Researcher: Which surface does this nanobody cover on its target, an ABM domain-containing protein from Rhodopseudomonas?

Target: METDQARAIHLKLRCRGPDGQDLIDYLREAAPFYQELPGVTIRLLRNVERPGEFVEIVEYATREAFDADQIRIAEDQQMLKLLGRWRALLTDPPVVEHYEDISTSIG

Starting binder: EVQLVESGGGLVQAGGSLRLSCAASGSISSLSLKRWYRQAPGKQRELVASIPSSGSTKYVDSVKGRFTISRDNAENTLYLQMNSLKPEDTAVYYCWDFPLFYGGERYWGQGTQVTVSS

Backbone model:
């Protein structure tokens, strides 16, 4: 039985301000902190047709990393402060999608 | 908007069992972190049991082996099976739900009373 299923969270974002520079600046500062949790990797994708819209991807190498971050998001005081700043950069609540990585199913 | 409603509390003799349920009204991610807390008269609210979306459970030491937390993700329902109940388990039990949204809210139920008589 596979117990370490990798996961990803896609956060579809609409940013305040011109071209989303504040989000980029924020993640330059915050992503190193996010990635201090082992197994957490951040990617940022910009929509080429709709500037100011992004997908932030949080990748978790294992289920244990996902569970640990779920607890950190719920309880860690520095994470709570960072997420407040992050939300303030957005015009709308993010659209959140949760994925299992099933790449091993295709080879 | 999410509301959590507990049920299944009541009066039970020491050594007995109760099963608490917590139903969510509204849409909540199946990947939420869910918990039971309790508050005895004159005491602070304490964590009883926790279950993340992976199902990896955690319990306060005083209930290990007696209480079992579980979840039904299809019905978005949280359970607490309480066996071998003791008078010190008497408290208001609260369910708690944190959908995994960056910047999301934490939700509390209104509580259900559990009273264990000697």
């Amino acid at each position: 039985m596979e117990t370490d299923q990798a996961r990803a969270i896609h956060l579809k974002l609409r940013c305040r301000g011109p071209d989303g520079q504040d989000l980029i600046d924020y993640l330059r500062e915050a992503a190193p902190f996010y990635q201090e949790l082992p197994g957490v990797t951040i990617r940022l994708l910009r929509n080429v047709e709709r500037p100011g819209e992004f997908v932030e991807i949080v990748e978790y190498a294992t289920r244990e990393a996902f569970d640990a971050d779920q607890i950190r998001i719920a309880e860690d005081q520095q994470m709570l402060k960072l997420l407040g700043r992050w939300r303030a950069l957005l015009t709308d609540p993010p659209v959140v999608e949760h994925y299992e990585d099933i790449s091993t199913s295709i080879g | 908007e999410v509301q959590l409603v507990e049920s299944g509390g009541g009066l039970v003799q020491a050594g007995g069992s109760l099963r608490l349920s917590c139903a969510a009204s509204g849409s909540i991610s199946s990947l939420s972190l869910k918990r039971w807390y309790r508050q005895a008269p004159g005491k602070q609210r304490e964590l009883v049991a926790s279950i993340p979306s992976s199902g990896s459970t955690k319990y306060v030491d005083s209930v290990k082996g007696r209480f079992t937390i579980s979840r039904d993700n299809a019905e978005n329902t949280l359970y607490l099976q309480m066996n071998s109940l003791k008078p010190e388990d008497t408290a208001v039990y609260y369910c708690w739900d944190f959908p995994l949204f960056y910047g999301g809210e934490r939700y509390w139920g209104q509580g259900t009373q559990v009273t264990v008589s000697s």

Modeller: It covers a helix bearing F66, D67, Q70 and I73, and nearby hydrophobic strand residues such as I9 and L11. All structures and changes in binding here are computed, not measured. Numbering is sequential along each chain, without an antibody scheme. Edits are always in the binder, and the baseline is the best design so far.

Researcher: P52 in CDR2 rests on the target's D67. Is predicted binding lower or higher after P52H?

Modeller: Lower. No reliable pose emerges, so the cause is uncertain, though histidine may be too bulky against this helix.

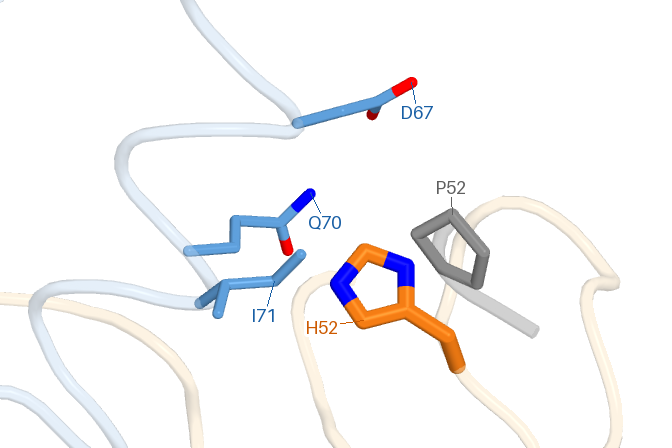
P52H beside target D67, Q70 and I71, with the old side chain gray, the new one orange and target residues blue, as in all close-ups. Dashes in these pictures mark polar contacts in a single prediction; the text goes by what most predictions agree on, which may be fewer bonds.

Researcher: L33 touches target Q70, S53 only grazes the helix, and Y102 lies against L11, V58, I73, L83 and W86 while hydrogen-bonding to D69. Does L33T+S53Y+Y102K help or harm predicted binding?

Modeller: It harms, and the placement is uncertain. Lysine may suit that hydrophobic pocket poorly, but no edit is isolated.

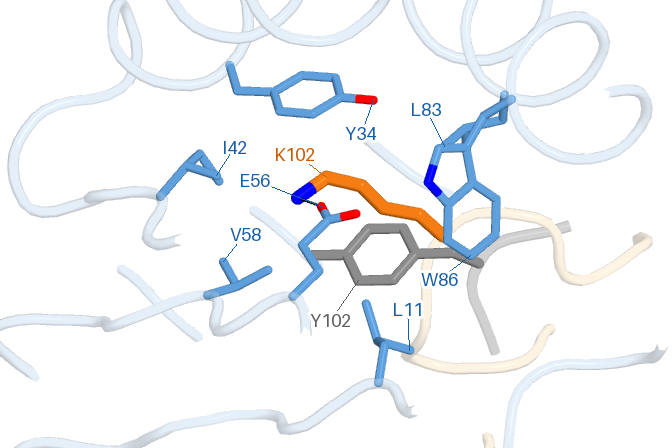
Y102K with target L11, V58, L83 and W86.

Researcher: In CDR3, F101 touches target V96, and Y102 occupies that pocket. How would binding shift with F101Y+Y102Q?

Modeller: It is predicted to strengthen greatly, making this the baseline. The pose shifts: Y101 packs against target I9, L11, I73 and V96 and hydrogen-bonds to Y60, while Q102 makes a backbone hydrogen bond with R87. Tyrosine plausibly offers both a ring for the hydrophobic patch and a hydroxyl for Y60, though the edits share the credit.

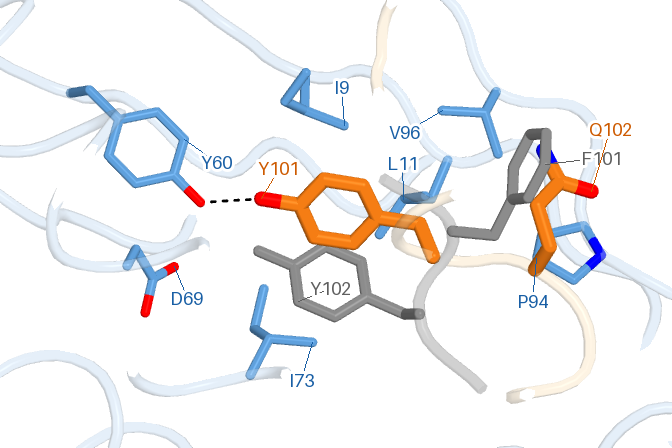
F101Y+Y102Q with target I9, L11, Y60, I73 and V96.

Researcher: F98 lies on target I73 and A74, and L100 on Q70. Would F98M+L100P make the modelled binding worse or better?

Modeller: About the same, so the baseline stays. In a shifted pose, M98 keeps those partners and adds Q70, while P100 meets target F66 and H98. Contacts gained and lost elsewhere may cancel.

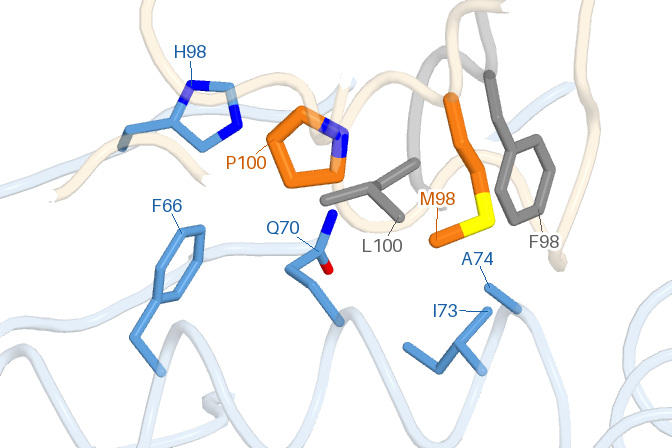
F98M+L100P with target F66, Q70, I73, A74 and H98.

Researcher: L33 now touches target I71. S54 packs against R63 and F66 and hydrogen-bonds to D67, and Q102 has its backbone bond with R87. Does predicted binding go down after L33F+S54Y+Q102D?

Modeller: Yes, steeply. F33 meets target A74, Y54 meets F66 and H98, and D102 forms a salt bridge with R87. But CDR2 loses contacts with D67 and Q70, which may outweigh the new charge pair.

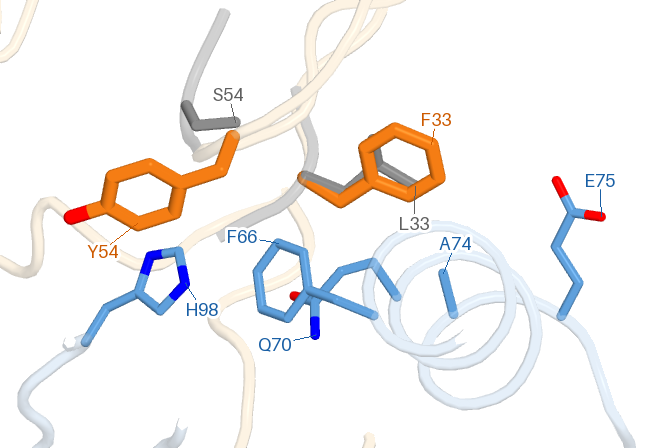
S54Y and L33F with target F66, A74 and H98, the old binder laid onto the new pose.

Researcher: Y101 sits in its hydrophobic patch, G103 grazes target R87, and R106 hydrogen-bonds to the backbone of A74. Is complex formation favoured or disfavoured by Y101H+G103N+R106K?

Modeller: Neither, in the predictions, and the baseline stays. N103 still grazes R87, and K106 keeps the bond and packs against A74. H101 retains only L11, and the contacts do not explain why that costs so little.

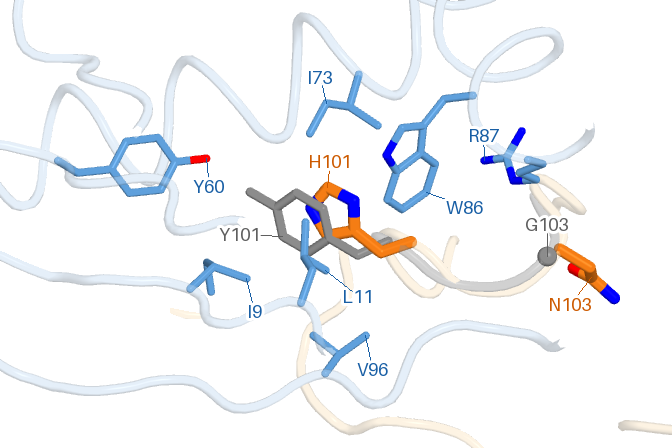
Y101H and G103N with target L11, Y60 and R87.

Researcher: R35 forms a salt bridge with target E75. Is predicted binding lower or higher after R35S?

Modeller: Lower. Serine makes no lasting contact, presumably lacking both the reach and the charge to engage E75.

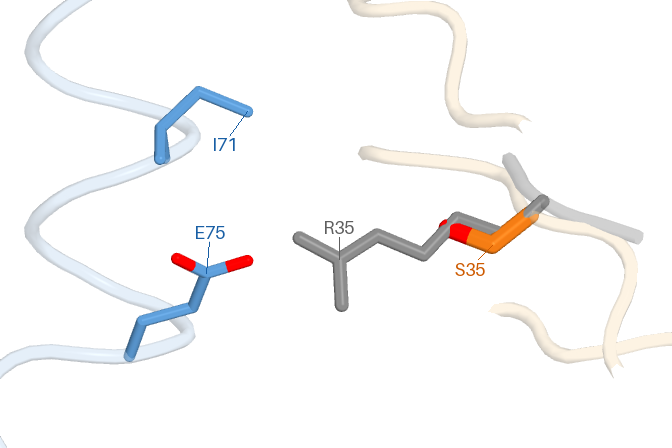
R35S with target I71 and E75.

Researcher: S54 bonds to target D67, F98 covers I73 and A74, and Y101 bonds to Y60. Does S54D+F98Y+Y101I help or harm?

Modeller: It harms predicted binding severely, leaving no trustworthy pose. Aspartate could repel D67, and isoleucine cannot bond to Y60, but their effects are inseparable here.

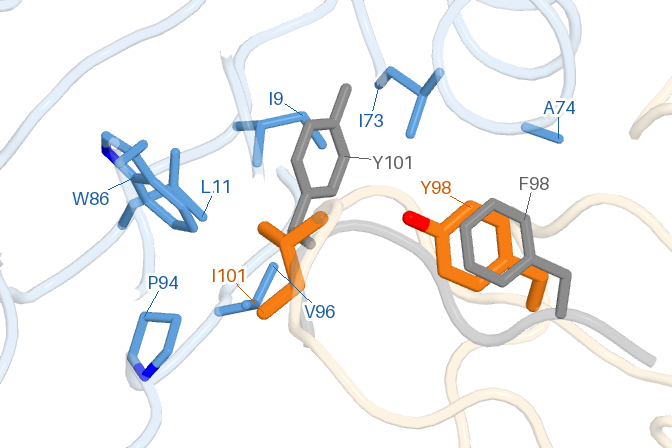
Y101I and F98Y with target I9, L11, I73 and A74.

Researcher: Back at the binder's salt bridge with target E75, how would binding shift with R35W?

Modeller: It would likely weaken greatly, and the pose is uncertain. Tryptophan lacks the charge, and its rigid bulk may also crowd the helix.

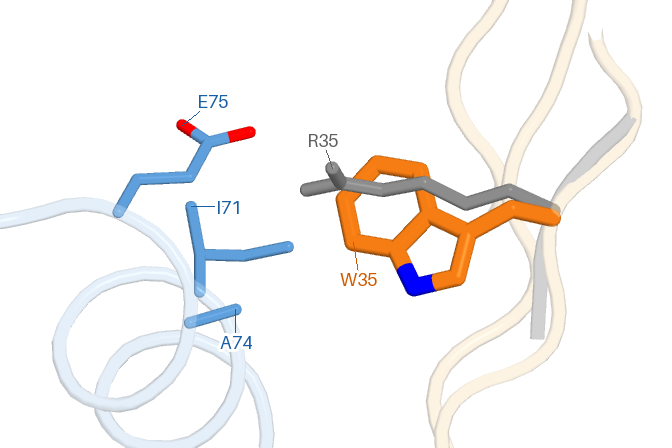
R35W with target I71, A74 and E75, the variant laid onto the earlier design's pose.

Researcher: Would R35I, replacing the same partner of E75, make predicted binding worse or better?

Modeller: Much worse. Isoleucine only brushes target A74 and E75, and the pose shifts, costing binder P52 and S53 contacts with Q70. All three replacements remove the positive charge, which suggests that the salt bridge matters.

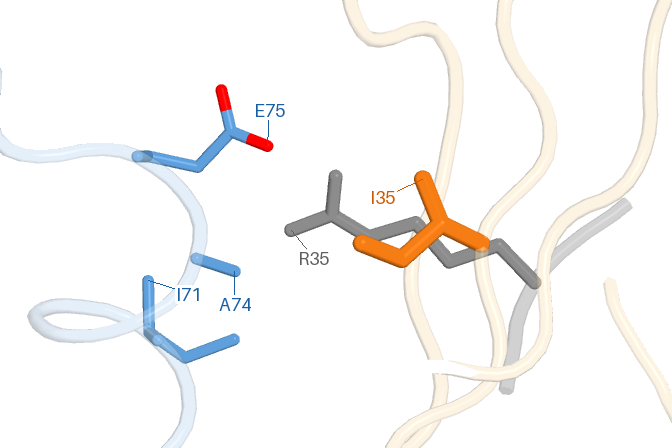
R35I with target I71, A74 and E75.

Researcher: S54 bonds to target D67, L100 touches Q70, and Y101 covers I9, L11, I73 and V96. Does predicted binding drop after S54N+L100M+Y101E?

Modeller: Yes, sharply, with no dependable pose. Burying glutamate among hydrophobic residues is a plausible cause, though the other edits may contribute.

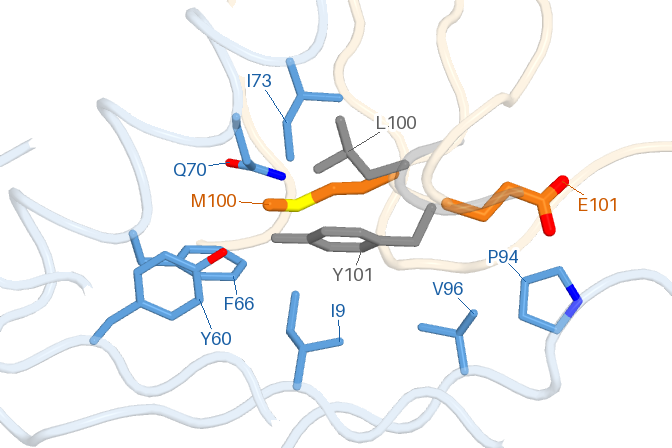
Y101E and L100M with target I9, Y60, F66, Q70 and I73.

Researcher: S53 hydrogen-bonds to target Q70 through both backbone and side chain, and Q102 has its backbone bond with R87. Is complex formation favoured or disfavoured by S53Q+Q102W?

Modeller: Strongly disfavoured, as modelled. Q53 keeps the backbone bond and touches target F66, while W102 merely skims R87 and P94. The lost hydrogen bonds may matter, but neither edit can be blamed alone.

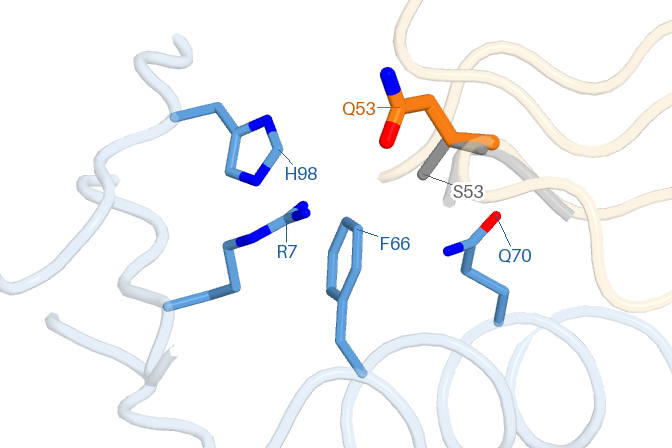
S53Q with target F66, Q70 and H98.

Researcher: S53 bonds to target Q70, S56 bonds to D67, and F98 lies on I73 and A74. Is predicted binding lower or higher after S53F+S56D+F98A?

Modeller: Essentially unchanged, so the baseline stays. F53 keeps the backbone bond and packs against target F66 and H98. D56 makes no lasting contact, and A98 hardly reaches A74. The new aromatic packing may offset those losses.

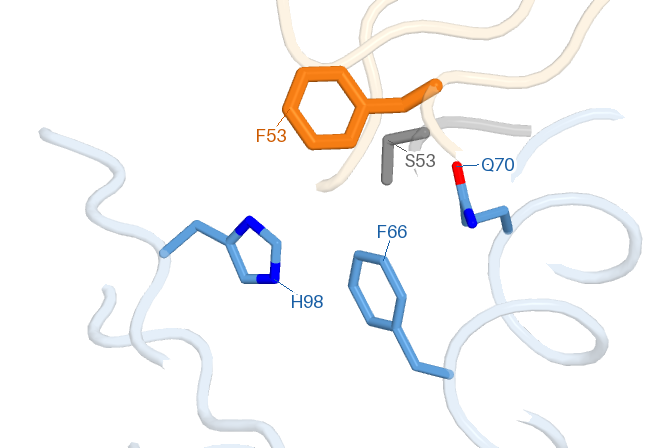
S53F with target F66, Q70 and H98.

Researcher: L33 rests on target I71. Does L33V help or harm predicted binding?

Modeller: It harms. Valine touches Q70 instead, and binder P52 loses its packing on D67 and Q70. Leucine's extra length may help seat the binder on the helix.

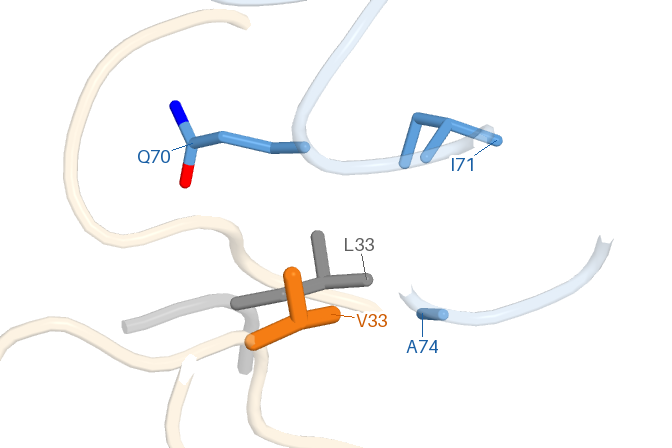
L33V with target Q70, I71 and A74.

Researcher: P52 packs against target D67 and Q70. How would binding shift with P52T?

Modeller: It would probably strengthen, and this becomes the baseline. Threonine keeps both contacts and hydrogen-bonds to D67, while binder S54 gains a bond to target R63. A compact hydroxyl-bearing side chain seems to fit where the larger histidine does not.

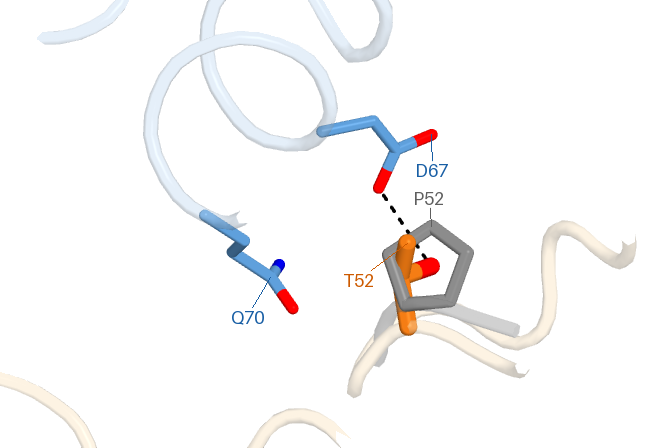
P52T with target D67 and Q70.

Researcher: S29 has no regular target contact, G104 grazes L83, and R106 now only brushes A74 and L80. Would S29F+G104A+R106Y make predicted binding worse or better?

Modeller: Better, so it is carried forward. A104 packs against target L80, while F29 and Y106 make no lasting contact. Binder R35 adds packing on E75, although S56 loses its hydrogen bonds. Alanine's methyl may help, but the contacts do not settle the credit.

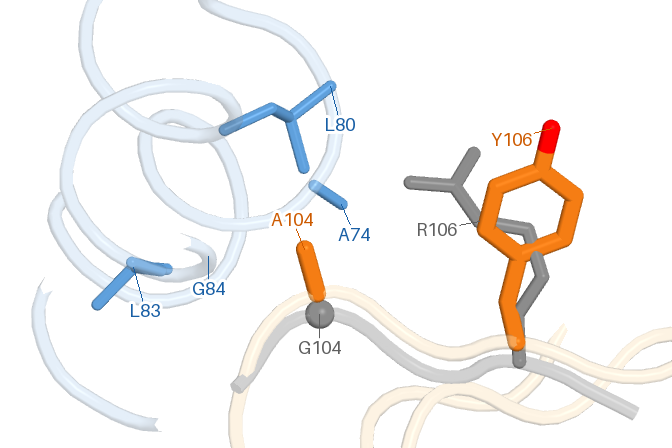
G104A and R106Y with target A74, L80 and L83.

Researcher: Which design is best overall?

Modeller: That last variant, carrying S29F+P52T+F101Y+Y102Q+G104A+R106Y. It is predicted to bind far better than the start, with a confidently modelled interface.

Final binder: EVQLVESGGGLVQAGGSLRLSCAASGSIFSLSLKRWYRQAPGKQRELVASITSSGSTKYVDSVKGRFTISRDNAENTLYLQMNSLKPEDTAVYYCWDFPLYQGAEYYWGQGTQVTVSS

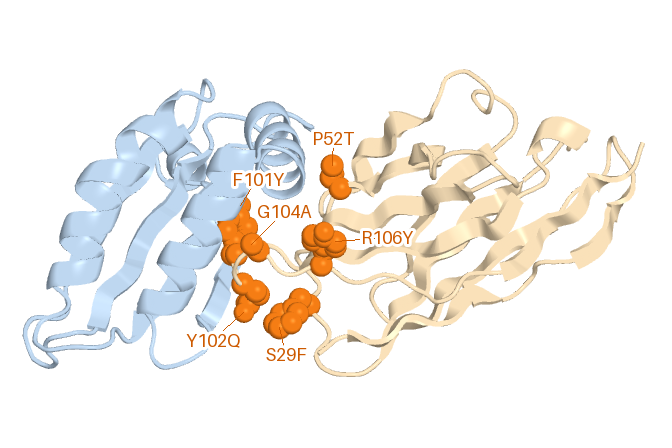
The whole final complex, with the target pale blue, the binder pale orange and side chains that differ from the start as orange spheres.

Researcher: What does this target want from a binder?

Modeller: The predictions favour arginine at binder position 35 to pair with target E75, and leucine at 33 against I71. In CDR2, they favour small hydroxyl-bearing residues, T52, S53 and S54, bonding to target R63, D67 and Q70, although phenylalanine at 53 is tolerated in one combination.

In CDR3, they favour Y101, introduced together with Q102, filling the patch around target I9 and L11 and bonding to Y60. Binder F98, L100 and A104 add hydrophobic packing around target I73, A74 and L80, with some latitude at 98 and 100.

The single edits argue against losing the charge at 35, valine at 33 and histidine at 52. Larger or acidic residues at 54, and isoleucine or glutamate at 101, also look unfavourable, but that evidence comes only from combined edits.